# Design review of a minibinder against a predicted nucleotidyltransferase from Clostridia

A phenylalanine on a helix of the target, a predicted nucleotidyltransferase from Clostridia, sat at the center of the site covered by this 69-residue minibinder.

Target sequence: MNSPEEVTRVRRFLLEREEKMRQARELARGQVIARLKHALQVVAPLFPVDRVYLYGSMLSGRWRQDSDLDLAVEGDLSSSELFKLWAELDRLLEQEIDLREMSRLPFREKIQREGILLYERKDPSPY

Starting binder: SEIVKYLRRFLILLPFISIEEFVKLLPEYYPDAEKIDDEETIEEIRQEPGVTPEDIEAVKEVLRLFKQQ

The predicted pose of the binder on its target:
Amino acid sequence: MNSPEEVTRVRRFLLEREEKMRQARELARGQVIARLKHALQVVAPLFPVDRVYLYGSMLSGRWRQDSDLDLAVEGDLSSSELFKLWAELDRLLEQEIDLREMSRLPFREKIQREGILLYERKDPSPY
Amino acid sequence: SEIVKYLRRFLILLPFISIEEFVKLLPEYYPDAEKIDDEETIEEIRQEPGVTPEDIEAVKEVLRLFKQQ
């Protein structure tokens, strides 16, 4: 059916395409993380936020451009403040944000261990 | 569809945010309650994965109270 030369050519094409796609995903991932860190530097100081972690698909290699950004917040936020923080981030970012309070997540220890720290308050919180 | 986005966030925050608390917040983000088509809004939310009948009743109550203000 296919010659050895044709099989080799197809295999090389697929490998090269996969590597190109991997590189593009890594570049896009880095850009999203950078924009997210910048947005948090602007917004998080306005609220009693101690730390924000990124988790979920962004860590697992299953990330896609249209995936939600899964964020876990540490801090003493009311439900109203959590909504307001989400709303301010939503205004600044193209991706949809899934913002959760860390204390209410069953896997919080894994996030604290393996997640990407996006924001950490430098001074003692006035909250 | 801006109202739908806020209502989805409200549903994620349940039961930690009450209907009353959310209705007080909402004017800051969506000041024109009269522009909301309730039936269209409810139907759009109903089509979201994982939305329960209880969630829909909460959304209806938010819209009712928000428009009474």

All structures and binding changes described here were computed predictions, not experimental observations.

That phenylalanine, Phe83, was surrounded by the binder's Tyr6, Arg9 and Leu13 from helix 1 and Phe22, Leu25 and Tyr29 from helix 2. Nearby on the target lay Trp86 and a strand running from Ile97 to Glu101. Each mutant was made from the template, meaning the best design up to that point, and compared with it.

1. L25V shortened a leucine in binder helix 2 that rested on the target's Ser80, Phe83 and Lys84. The predicted interaction kept the strength of the template, and the substitution was not adopted. Valine still reached Phe83 and Lys84, while binder Glu28 gained a salt bridge to Lys84 and binder Tyr29 a hydrogen bond to target Glu88. These may have offset the smaller side chain.

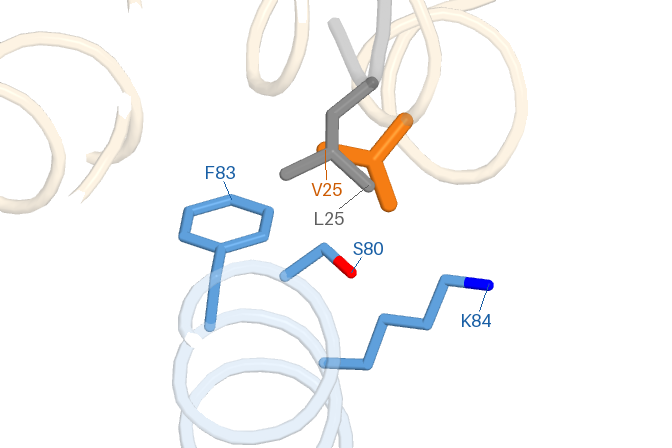
L25V is shown with the old side chain in gray, the new one in orange, and target Ser80, Phe83 and Lys84 in blue. Only one of the repeated predictions is pictured each time, with dashes for its possible hydrogen bonds; only those that persist from model to model count as bonds in the text.

2. P15D replaced a proline in the loop after binder helix 1 that had no lasting contact with the target. The binder ended up binding far worse in the model. The aspartate only grazed target Arg104, so contacts did not explain the loss; the rigid proline may have been holding the loop in shape.

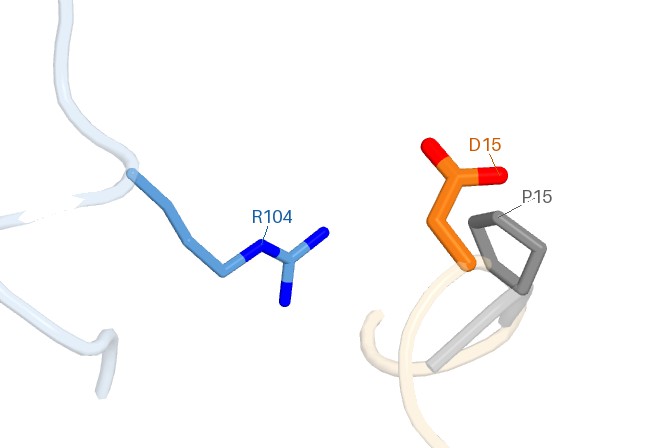
P15D is shown beside target Arg104.

3. R9F removed a helix 1 arginine that lay against target Phe83 and Trp86, hydrogen-bonded to the backbone of Ile97 and Leu99, and paired with Asp98. In simulations of the complex, the mutant bound about as favorably as the template, which stayed unchanged. Phenylalanine touched target Leu82, Phe83 and Trp86, apparently trading polar bonds for nonpolar packing of similar worth.

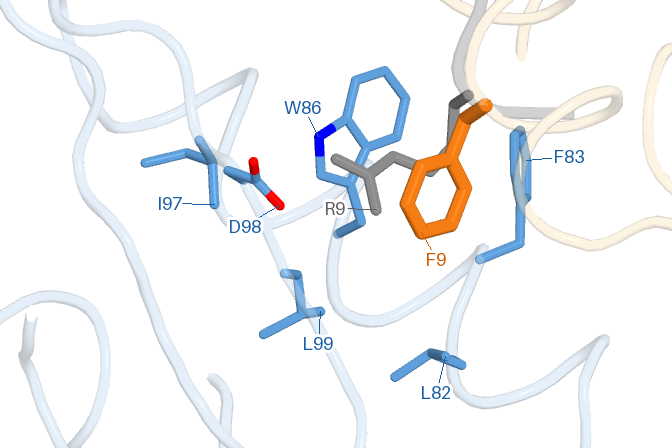
R9F is shown with target Leu82, Phe83, Trp86 and Ile97 to Leu99.

4. F16R changed a loop phenylalanine that leaned on target Arg104 and hydrogen-bonded through its backbone to Ser79. Predicted association was favored over the template, and the substitution was carried forward. The arginine formed a salt bridge with target Glu101, bonded to the backbone of Leu77, and lay along Ser79, Leu82 and Arg104. Binder Glu21 also gained a hydrogen bond to Ser79. The new polar interactions probably outweighed repulsion from Arg104.

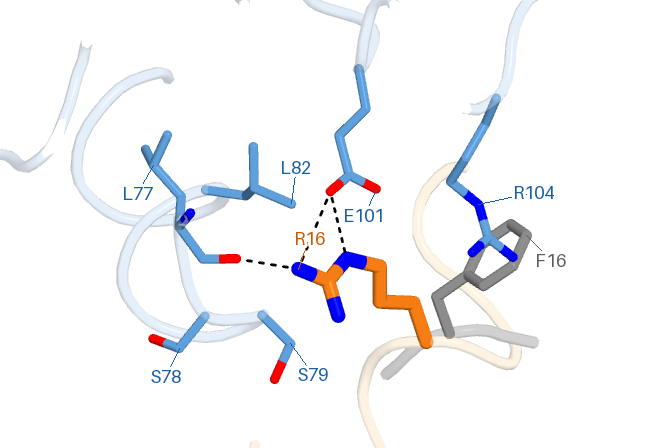
F16R is shown with target Leu77, Ser79, Leu82, Glu101 and Arg104.

5. Y6V exchanged a helix 1 tyrosine that packed against target Phe83 and Trp86. Predicted affinity was greatly diminished, and the template was kept. Valine reached only Phe83, and binder Leu25 lost touch with target Lys84. A small branched side chain probably could not fill the space left by the ring.

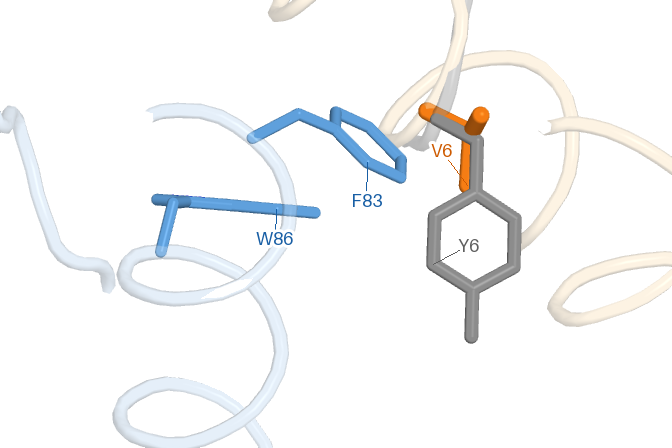
Y6V is shown against target Phe83 and Trp86.

6. E44D shortened a glutamate in binder helix 3 that made no steady contact with the target. Once it was introduced, the modelled binder became neither tighter nor weaker, and the template stood. Aspartate made no contact either, consistent with a conservative change away from the interface.

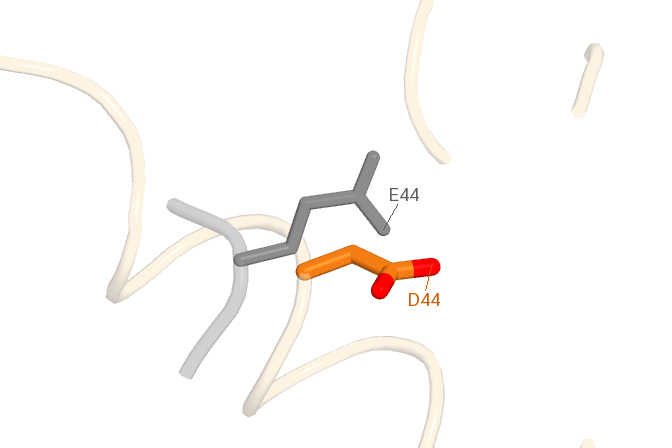
E44D is shown with no target residue near enough to draw.

7. L25P put proline in place of the helix 2 leucine that covered target Ser80, Phe83 and Lys84. The computed interaction lost much of its strength, and the mutant was dropped. Proline still met Phe83 and Lys84, and binder Tyr29 gained a hydrogen bond to target Glu88, but binder Arg16 and Glu21 lost their respective contacts with target Leu82 and Ser79. Since valine had been tolerated, distortion of the helix was a likelier cause than reduced size.

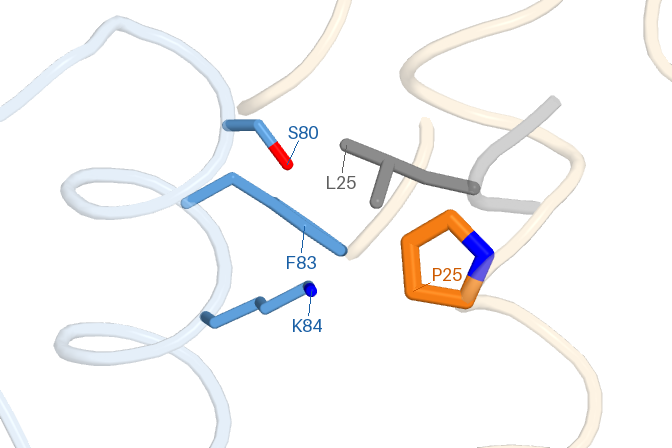
L25P is shown with target Ser80, Phe83 and Lys84.

8. I17E placed a charge at a loop position where isoleucine had touched target Ser79. The binder ended up with worse predicted binding, so isoleucine stayed. Glutamate found no stable partner, and the interface shifted. Binder Leu14 and Glu21 picked up target Ser79 and Ser80, respectively, while binder Leu13 left target Phe83 and binder Arg16 lost its bond to target Leu77. The isoleucine may have helped to seat the loop.

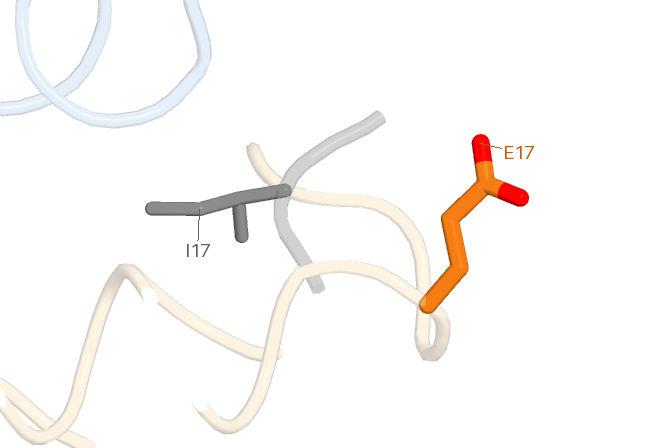
I17E is shown with the old binder laid onto the new pose and no target residue close enough to draw.

9. L25P/A33P changed both the helix 2 leucine on target Ser80, Phe83 and Lys84 and a loop alanine outside the interface. In simulations, the mutant bound far less favorably than the template and was discarded. Binder Pro25 retained only Phe83, Pro33 made no contact, and binder Glu21 again lost its bond to target Ser79. L25P alone had caused a large loss, so the effect of A33P remained unclear.

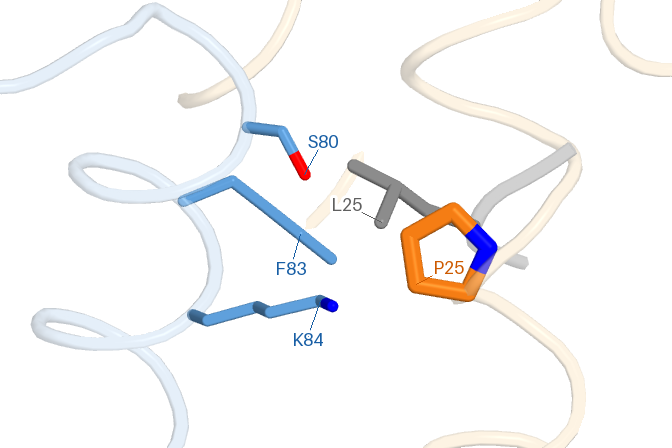
L25P from the double mutant is shown with target Ser80, Phe83 and Lys84.

10. Y6F/R16P removed the hydroxyl from the helix 1 tyrosine on target Phe83 and Trp86, and replaced the loop arginine that bonded to target Leu77 and Glu101. Predicted association was strongly disfavored, and the template was retained. The model could not place this binder reliably, leaving its contacts unknown. Losing the arginine's bonds was a plausible cause, but neither substitution was tested alone.

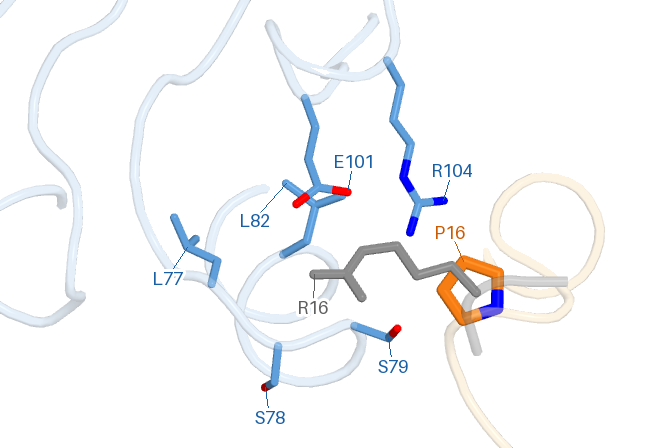
R16P is shown with target Leu77, Ser79, Leu82, Glu101 and Arg104.

11. R9N altered the helix 1 arginine, which in this template touched target Phe83, Trp86 and Leu99 and bonded to the Leu99 backbone. Predicted affinity was retained, with no change of template. Asparagine kept the contacts with both rings but none with Leu99, again suggesting that the arginine's reach to the strand brought little net benefit.

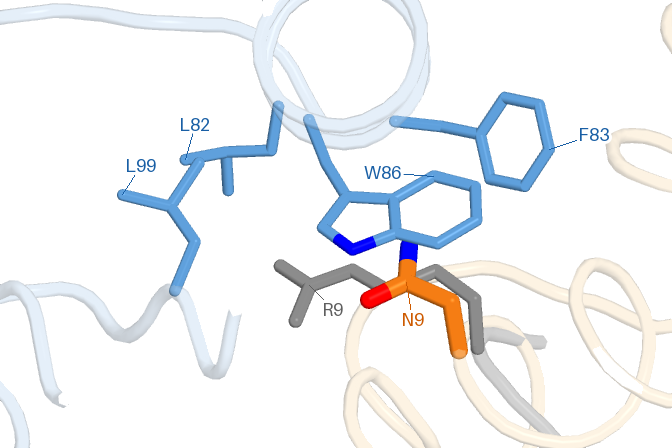
R9N is shown among target Leu82, Phe83, Trp86 and Leu99.

12. K5Y replaced a helix 1 lysine that lay on target Trp86 and formed a salt bridge with Asp90. With this substitution, the design became a far weaker binder in the prediction and was set aside. Tyrosine touched target Trp86, Asp90 and Glu96 and hydrogen-bonded to Asp90. The missing charge or the bulky ring may have mattered, though the contacts did not account for so large a loss.

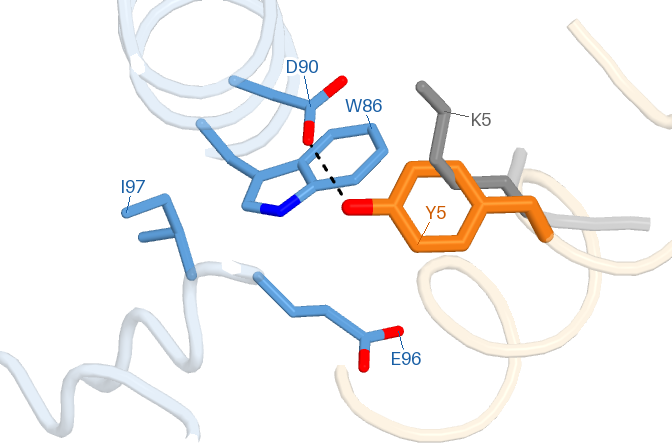
K5Y is shown with target Trp86, Asp90, Glu96 and Ile97.

13. R9I/L25V changed the helix 1 arginine on target Phe83, Trp86 and Leu99 together with the helix 2 leucine on Ser80, Phe83 and Lys84. The predicted interaction gained strength, and both substitutions entered the template. Binder Ile9 packed against Phe83 and Trp86, and Val25 against Phe83 and Lys84. Binder Tyr6 moved from Trp86 to target Ala87, while binder Ile12 gained Trp86 and a backbone hydrogen bond to target Arg100. Helix 1 may have settled more snugly. L25V had been neutral on an earlier template, which hinted at a role for Ile9 without isolating it.

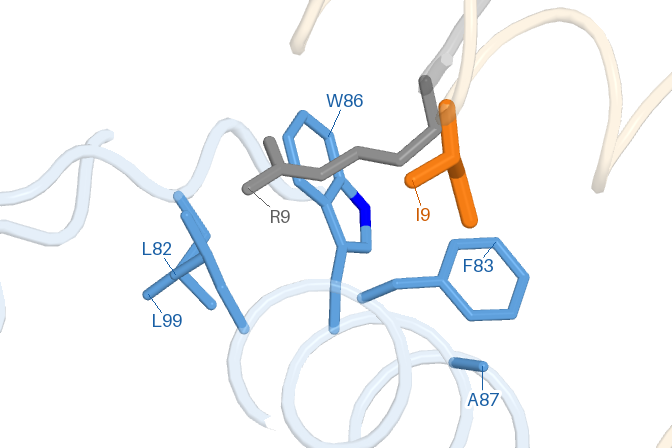
R9I is shown with target Leu82, Phe83, Trp86, Ala87 and Leu99.

14. I12R lengthened a helix 1 residue that touched target Trp86 and bonded through its backbone to Arg100. The binder ended up binding better in the model and became the template. Arginine kept both contacts and added salt bridges to target Asp68 and Asp98 and a hydrogen bond to the Ile97 backbone. Pairing with this acidic patch apparently outweighed both the nearby positive charge of Arg100 and the loss of the salt bridge between binder Lys5 and target Asp90.

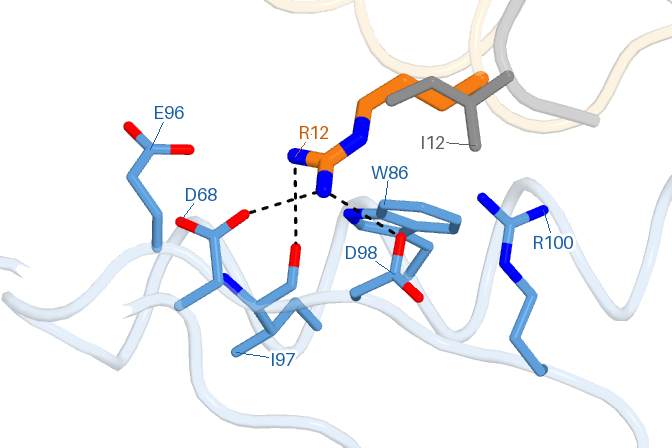
I12R is shown with target Asp68, Trp86, Ile97, Asp98 and Arg100.

15. Y29F took the hydroxyl from a helix 2 tyrosine that lay across target Phe83, Lys84, Ala87 and Glu88 and hydrogen-bonded to Glu88. The simulated mutant bound about as favorably as the template, which kept its tyrosine. Phenylalanine covered the same residues without the hydrogen bond, so the ring seemed to supply most of this position's contribution.

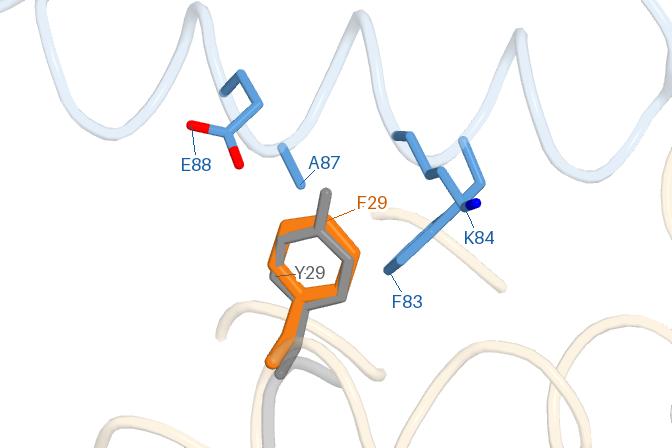
Y29F is shown against target Phe83, Lys84, Ala87 and Glu88.

16. I9F enlarged the helix 1 isoleucine that sat on target Phe83, Trp86 and Ala87. Computed association was disfavored relative to the template, and isoleucine remained. Phenylalanine kept both rings and reached target Leu99 instead of Ala87. Binder Tyr6 also lost Ala87, binder Arg12 stopped packing against target Trp86 and Asp98, and binder Glu2 approached the like-charged target Asp90. Phenylalanine had matched arginine in the starting design, but here it probably disturbed a closer fit around isoleucine.

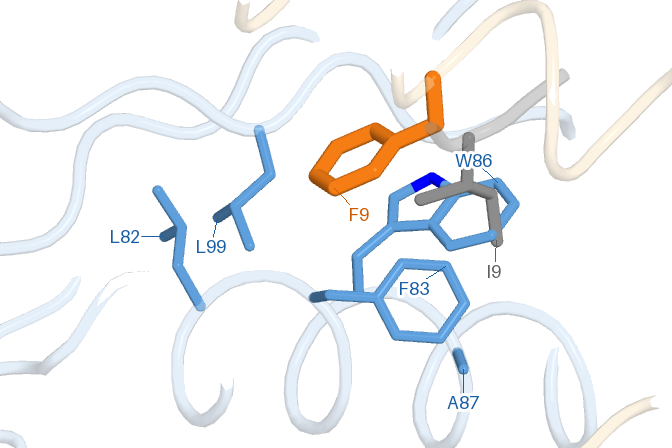
I9F is shown among target Leu82, Phe83, Trp86, Ala87 and Leu99.

17. R16K swapped the loop arginine that bonded to the target's Leu77 backbone and paired with Glu101. Predicted affinity was diminished, and the template was unchanged. Lysine preserved the salt bridge but not the backbone bond, and binder Arg12 lost its salt bridge to target Asp98. Positive charge alone therefore seemed insufficient, perhaps because arginine's broader head group could serve both partners at once.

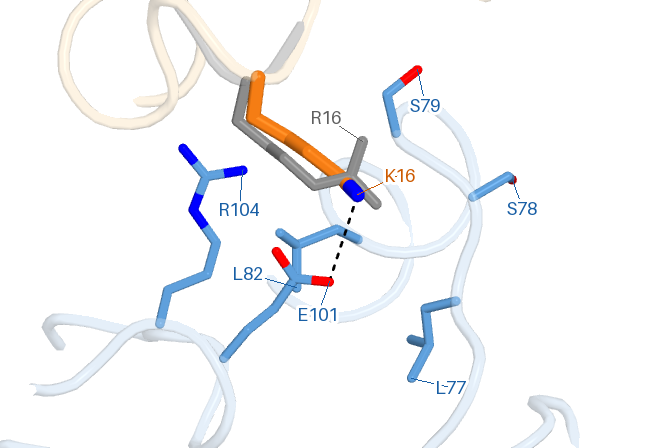
R16K is shown with target Leu77, Ser79, Leu82, Glu101 and Arg104.

The best design overall carried R9I/I12R/F16R/L25V. It was predicted to bind far better than the starting binder, and its interface was modelled with confidence.

Final binder: SEIVKYLRIFLRLLPRISIEEFVKVLPEYYPDAEKIDDEETIEEIRQEPGVTPEDIEAVKEVLRLFKQQ

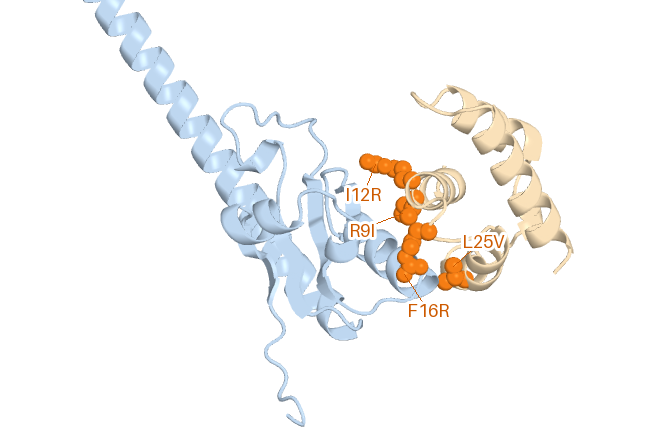
The final complex is shown with the target in pale blue, the binder in pale orange and the side chains of R9I/I12R/F16R/L25V as orange spheres.

The predictions favored a nonpolar cover over the target's Phe83, Trp86 and Ala87, supplied by binder Tyr6, Ile9, Leu13, Phe22, Val25 and Tyr29. Position 6 did much better with tyrosine than valine, and position 29 accepted either aromatic side chain tried. Position 25 took leucine or valine. Position 9 tolerated varied chemistry early on, but preferred isoleucine to phenylalanine in the final setting. Leu13 and Phe22 were never varied, so their importance rested on contacts alone.

At the edge of that patch, the predictions favored arginines able to reach both an acidic side chain and the target's backbone. Binder Arg12 engaged target Asp68, Asp98 and Ile97, and binder Arg16 engaged target Glu101 and Leu77, where lysine fell short. Binder Glu21 and Glu28 added polar links to target Ser79 and Lys84.

The changes to avoid, by these predictions, were proline at binder position 25 within helix 2, acidic replacements for Pro15 or Ile17 in the loop, and tyrosine at position 5. Neither Pro15 nor Lys5 made a steady contact in the final complex, yet replacing either had been costly in an earlier template, so a lack of contact was not enough to mark a position as free to change.